Substitutions in a minibinder for an Lrp/AsnC regulator

A phenylalanine stands at the start of a helix on the target, an Lrp/AsnC family transcriptional regulator from Eubacteriales. Facing it is a 64-residue minibinder with two helices.

Target: MEELLHILEKNARLPVEDIAAMMDKTPVEVAAMMDEAVEKGYIRGYEALVDWERAGVNLVEASIELHVSPRKSRGFDEIASVIASFDEVDSVLLMSGGYDLQVTIKGRSFQEIALFVAKRLSPLDDVLSTATSFVLRTYKRGGRMYQNEEADDRECTVL

Starting binder: SIREAIEILKDILKILFELLEELVKEQEKSGGKNKPINKAIDIVDRLMEIVVDILRILQEIENQ

Every structure and binding outcome here is computed, and none is measured. Each trial alters the reference, meaning the best design so far. Substituted positions belong to the binder, and the residues they touch belong to the target.

1. E28, in the first helix, rests against the target's L115. Can you say whether E to I at position 28 hurts or helps binding? Prediction: it helps. I28 touches the same leucine, which probably suits a hydrocarbon neighbor better than a charged one. This variant becomes the reference.

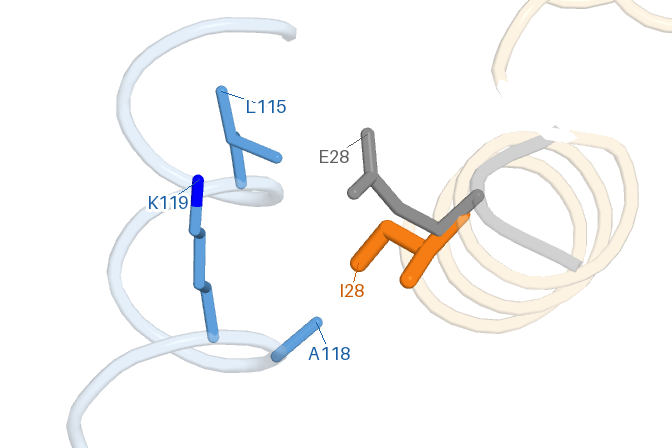
E to I at position 28 beside L115, A118 and K119, with the old side chain gray, the new one orange and target residues blue. Here and below, any dashes link polar atoms that lie close in one sampled model; the text goes by what most predictions agree on, which may be fewer bonds.

2. E60, in the second helix, grazes the target's R137. Does E to D at position 60 do anything to binding? Prediction: not really. D60 forms a salt bridge with R137, but exposed charge pairs often add little because water competes for both partners. The reference stays.

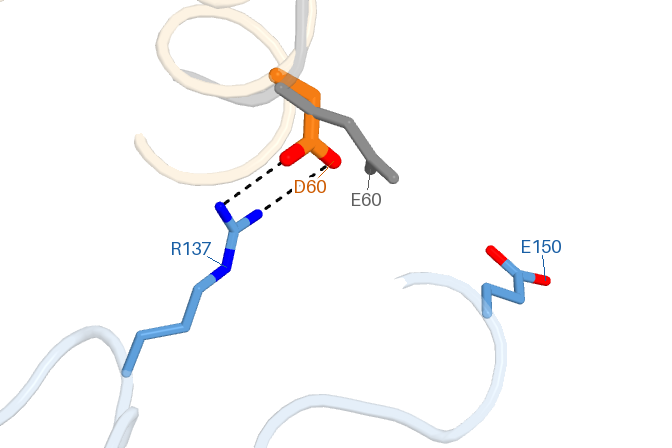
E to D at position 60, with the target's R137 and E150.

3. E49, in the second helix, lies against the target's F110. Does E to Y at position 49 strengthen the binder's hold? Prediction: no, binding stays roughly where it was. Y49 keeps F110, reaches V60 and hydrogen-bonds to the backbone of R108. These extra contacts bring no clear gain, and the substitution is set aside.

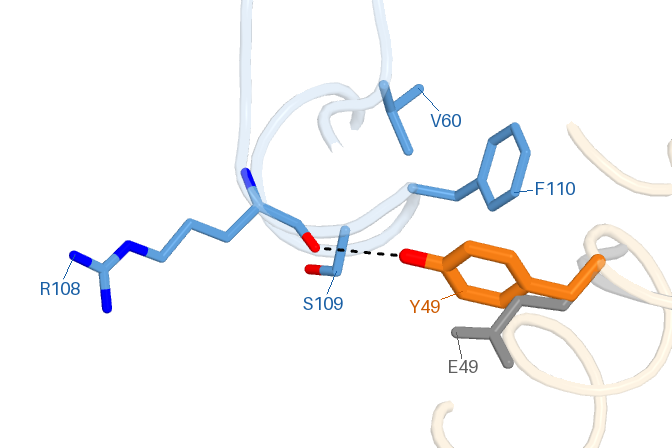
E to Y at position 49, with the target's V60, R108, S109 and F110.

4. What is the expected outcome of E to K at position 60, where the glutamate only brushes R137? Prediction: probably unchanged binding. K60 makes no lasting target contact. With both aspartate and lysine tolerated, charge here seems to matter little. The reference keeps E60.

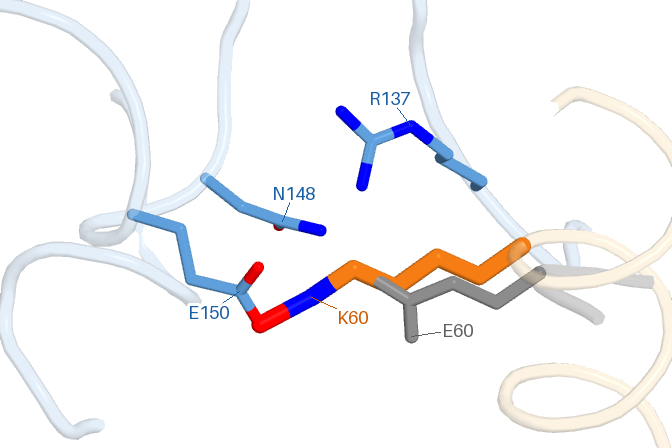
E to K at position 60, with the target's R137, N148 and E150.

5. E21, in the first helix, skims the target's A114, V117 and T130. After E to V at position 21, does binding go down? Prediction: no, it goes up instead. V21 settles against A114, V117 and A118, while the binder's F17 gains contact with V117 and its D45 with Q111. Valine likely covers this nonpolar helix face without the cost of burying a charge. This is the new reference.

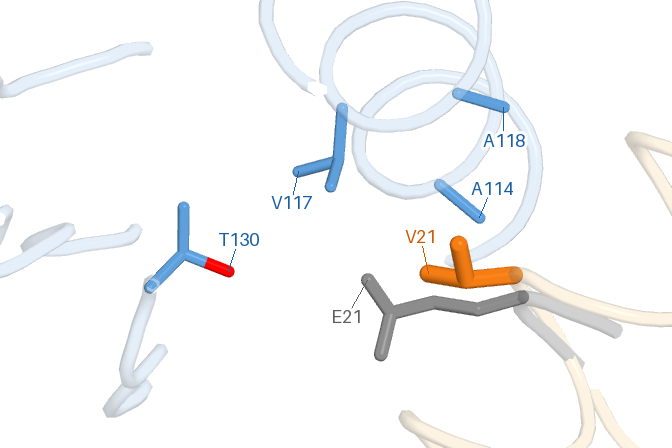
E to V at position 21, with the target's A114, V117, A118 and T130.

6. The binder's I8 and L9 have no steady target partners, E49 touches F110, and E60 now pairs with R137. Together, do I to T at position 8, L to Y at 9, E to Y at 49 and E to D at 60 hurt or help? Prediction: they help, and all four are carried forward. T8 and Y9 stay off the target, Y49 adds V60 and the R108 backbone bond, and D60 keeps the salt bridge. The binder's R56 gains a salt bridge with E53, though it also nears the like-charged R137. The substitutions at 49 and 60 were each neutral on an earlier reference, so no single change can take the credit.

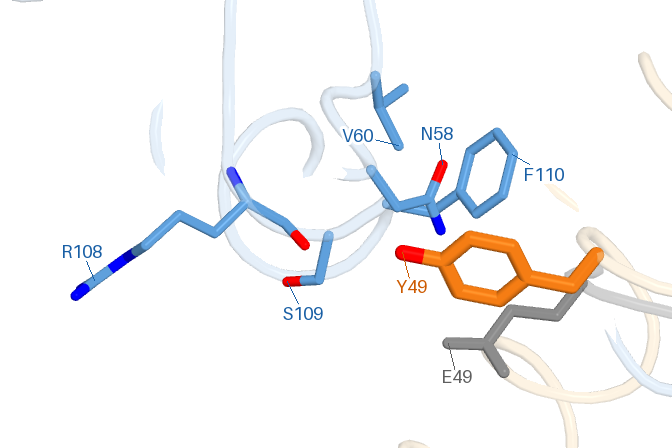
E to Y at position 49, with the target's N58, V60, R108, S109 and F110.

7. R56, in the second helix, pairs with E53, leans on L136 and makes backbone hydrogen bonds with L136 and R137. Does R to H at position 56 affect binding at all? Prediction: not really. H56 keeps those hydrogen bonds and lies against both residues, while the binder's V52 loses F110. Giving up the salt bridge may be offset by relieving repulsion from R137. R56 stays.

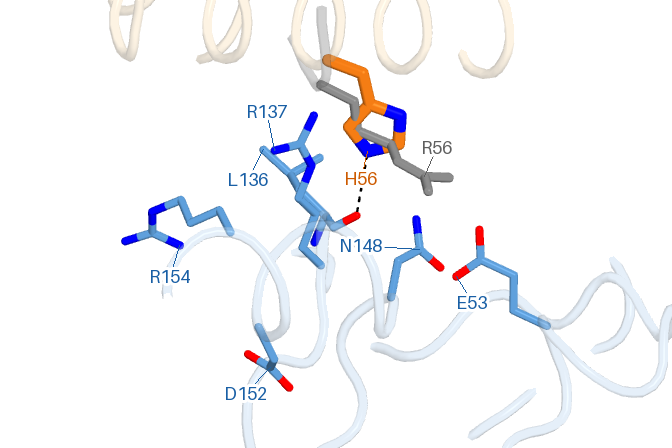
R to H at position 56, with the target's E53, L136, R137, N148, D152 and R154.

8. The binder's L20 touches F110 and A114, K25 touches A118, D45 hydrogen-bonds to the backbone of F110 and Q111, and V52 touches F110 and L136. Do L to V at position 20, K to E at 25, D to Y at 45 and V to M at 52 strengthen the hold? Prediction: no, binding gets much weaker. V20 loses F110, and Y45 lies across F110, Q111 and A114 without the backbone bonds. E25 gains a hydrogen bond to S122 and M52 reaches F134, but the losses around F110 plausibly outweigh these. None is kept.

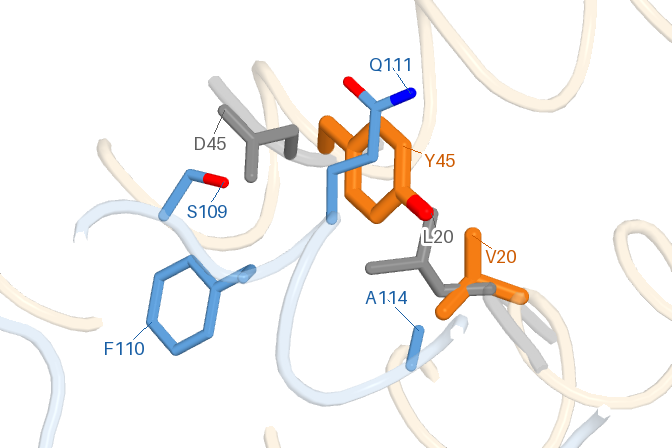
D to Y at position 45 and L to V at 20, with the target's S109, F110, Q111 and A114.

9. The binder's L13 meets F134, V21 meets A114 and V117, I41 meets Q111, and L55 meets L136. What should we expect from L to K at position 13, V to K at 21, I to L at 41 and L to R at 55? Prediction: probably greatly diminished binding. The variant has no reliably modelled placement, so its contacts are unknown. Three positive charges facing nonpolar patches are a likely cause, and the reference stands.

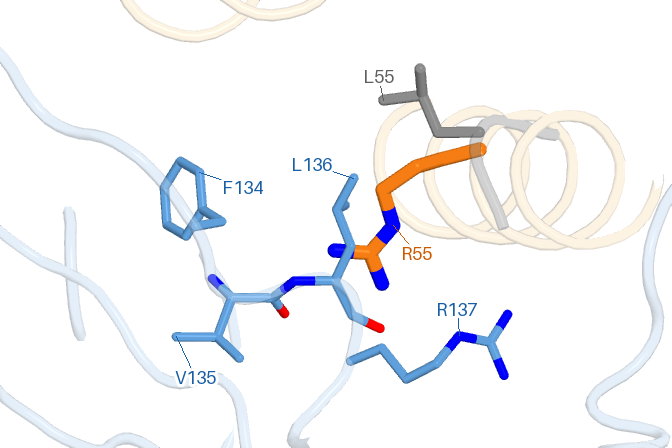
L to R at position 55, overlaid on the reference pose, with the target's F134, V135, L136 and R137.

10. L55, in the second helix, rests on L136. After L to I at position 55, does binding drop? Prediction: no, it stays level. I55 covers the same leucine, as a similar hydrophobic side chain might. The binder's Q59 gains hydrogen bonds to R137 and Y139, while its V52 loses F110. L55 remains.

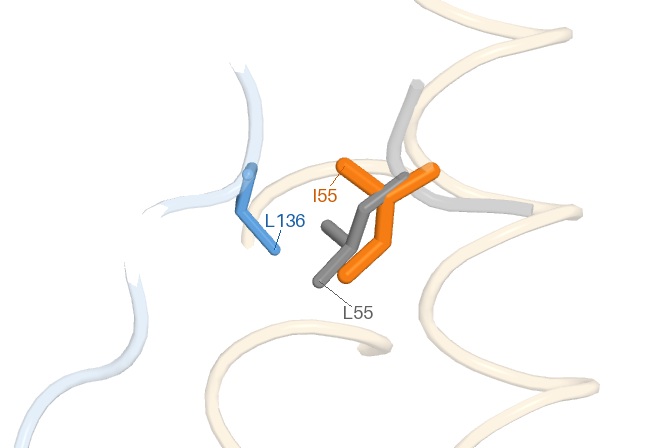
L to I at position 55, with the target's L136.

11. The binder's Y9 has no steady partner, L13 touches F134, V52 touches F110 and L136, and F17 spans I113, A114, V117, T132 and F134. Would you say Y to E at position 9, L to A at 13, F to L at 17 and V to A at 52 hurt or help? Prediction: they hurt badly. E9 stays off the target, L17 retains only T132, and both alanines touch only F134. Shrinking three side chains probably leaves the hydrophobic interface underfilled. The variant is dropped.

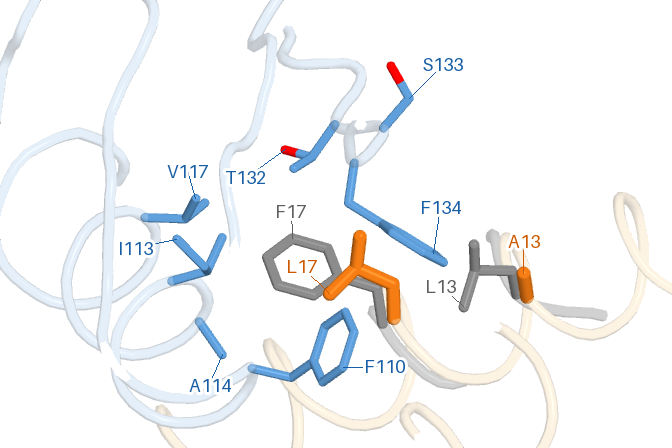
F to L at position 17 and L to A at 13, with the target's F110, I113, A114, V117, T132, S133 and F134.

12. Q59, late in the second helix, grazes L136. Does Q to V at position 59 do anything to binding? Prediction: no, it is neutral. V59 only brushes R137 and Y139, apparently too peripheral to bury much surface. The reference is unchanged.

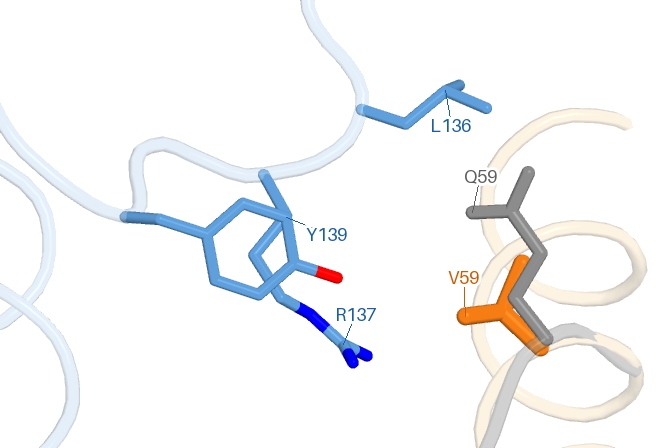
Q to V at position 59, with the target's L136, R137 and Y139.

13. The binder's L20 touches F110 and A114, I28 now just skims L115 and A118, D42 hydrogen-bonds to Q111, and D45 bonds to the backbone of F110 and Q111. Do L to F at position 20, I to F at 28, D to E at 42 and D to T at 45 tighten the hold? Prediction: no, binding weakens sharply. F20 adds Q111, but F28, E42 and T45 have no steady contacts, and the binder's Y49 loses V60 and its R108 bond. As in trial 8, losing D45 is a suspect, though position 20 changes both times too. None is retained.

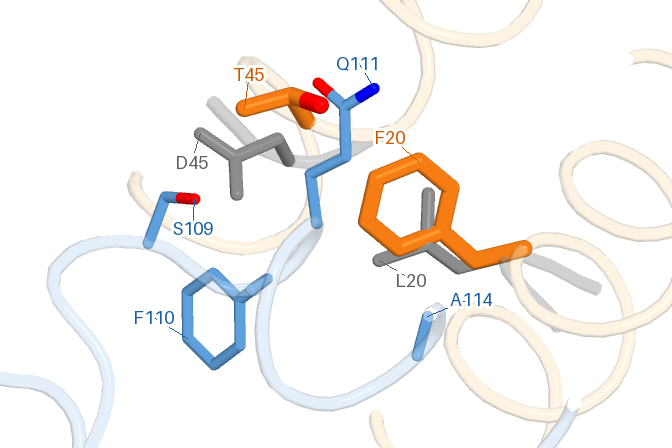
L to F at position 20 and D to T at 45, with the target's S109, F110, Q111 and A114.

14. The binder's Y9 and I57 lack steady partners, F17 covers the patch from I113 to F134, and R56 engages E53, L136 and R137. What is the expected outcome of Y to I at position 9, F to Q at 17, R to D at 56 and I to S at 57? Prediction: probably far poorer binding. No trustworthy bound arrangement emerges. Polar glutamine may suit the F17 patch poorly, and D56 could repel E53, but the effects cannot be separated. The reference holds.

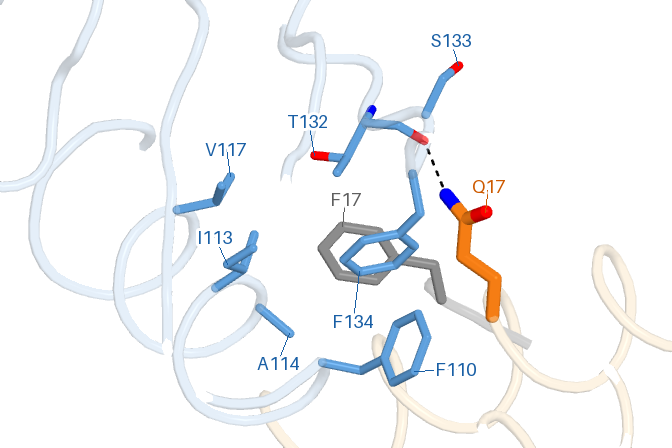
F to Q at position 17, with the target's F110, I113, A114, V117, T132, S133 and F134.

15. K29, in the first helix, makes no lasting target contact. After K to R at position 29, does binding fall? Prediction: no, it holds steady. R29 keeps the charge and likewise finds no partner, which likely explains the result. K29 stays.

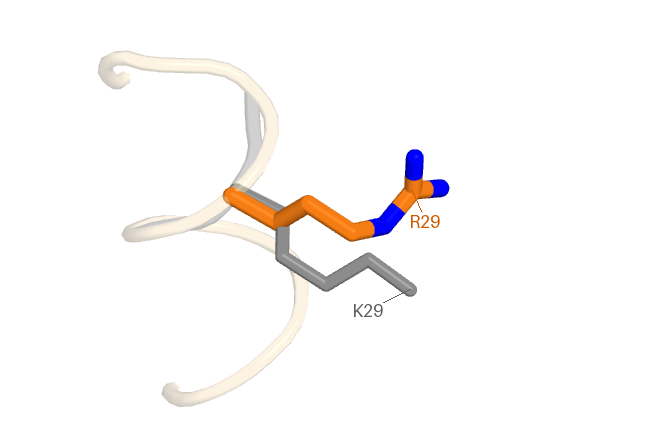
K to R at position 29, with no target residue near enough to draw.

16. S1, at the binder's tip, has no steady partner. Does S to G at position 1 hurt or help? Prediction: neither. G1 also lies outside the interface, presumably leaving it undisturbed. The reference keeps S1.

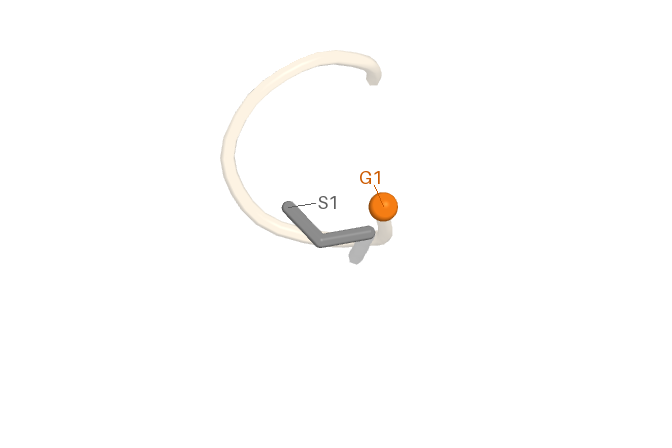
S to G at position 1, with no target residue near enough to draw.

The best design is the reference from trial 6, which carries T8, Y9, V21, I28, Y49 and D60. It is predicted to bind far better than the start, with a confidently modelled interface.

Final binder: SIREAIETYKDILKILFELLVELVKEQIKSGGKNKPINKAIDIVDRLMYIVVDILRILQDIENQ

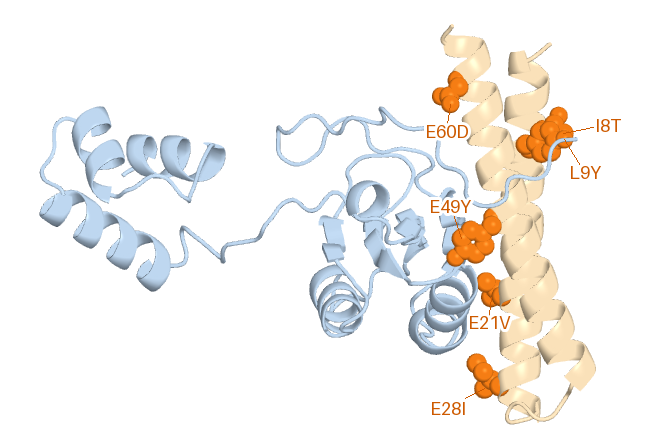
The final complex, with the target pale blue, the binder pale orange and side chains that differ from the start as orange spheres.

For this target, the predictions favor nonpolar cover over F110, F134, L136 and the helix face from I113 to A118. The binder supplies it with aromatic F17 and hydrophobic L13, L20, V24, M48, V52 and L55. The clearest individual gains come from replacing glutamate with valine at position 21 and isoleucine at 28. Around this core, the favored design uses D45 to hydrogen-bond to the backbone of F110 and Q111, and Y49 to reach V60 and R108. Position 56 accepts arginine or histidine, while the single substitutions at 1, 29, 59 and 60 matter little. The predictions argue against shrinking the core side chains, making them polar or charged, or giving up D45, although each warning rests on substitutions tested in groups.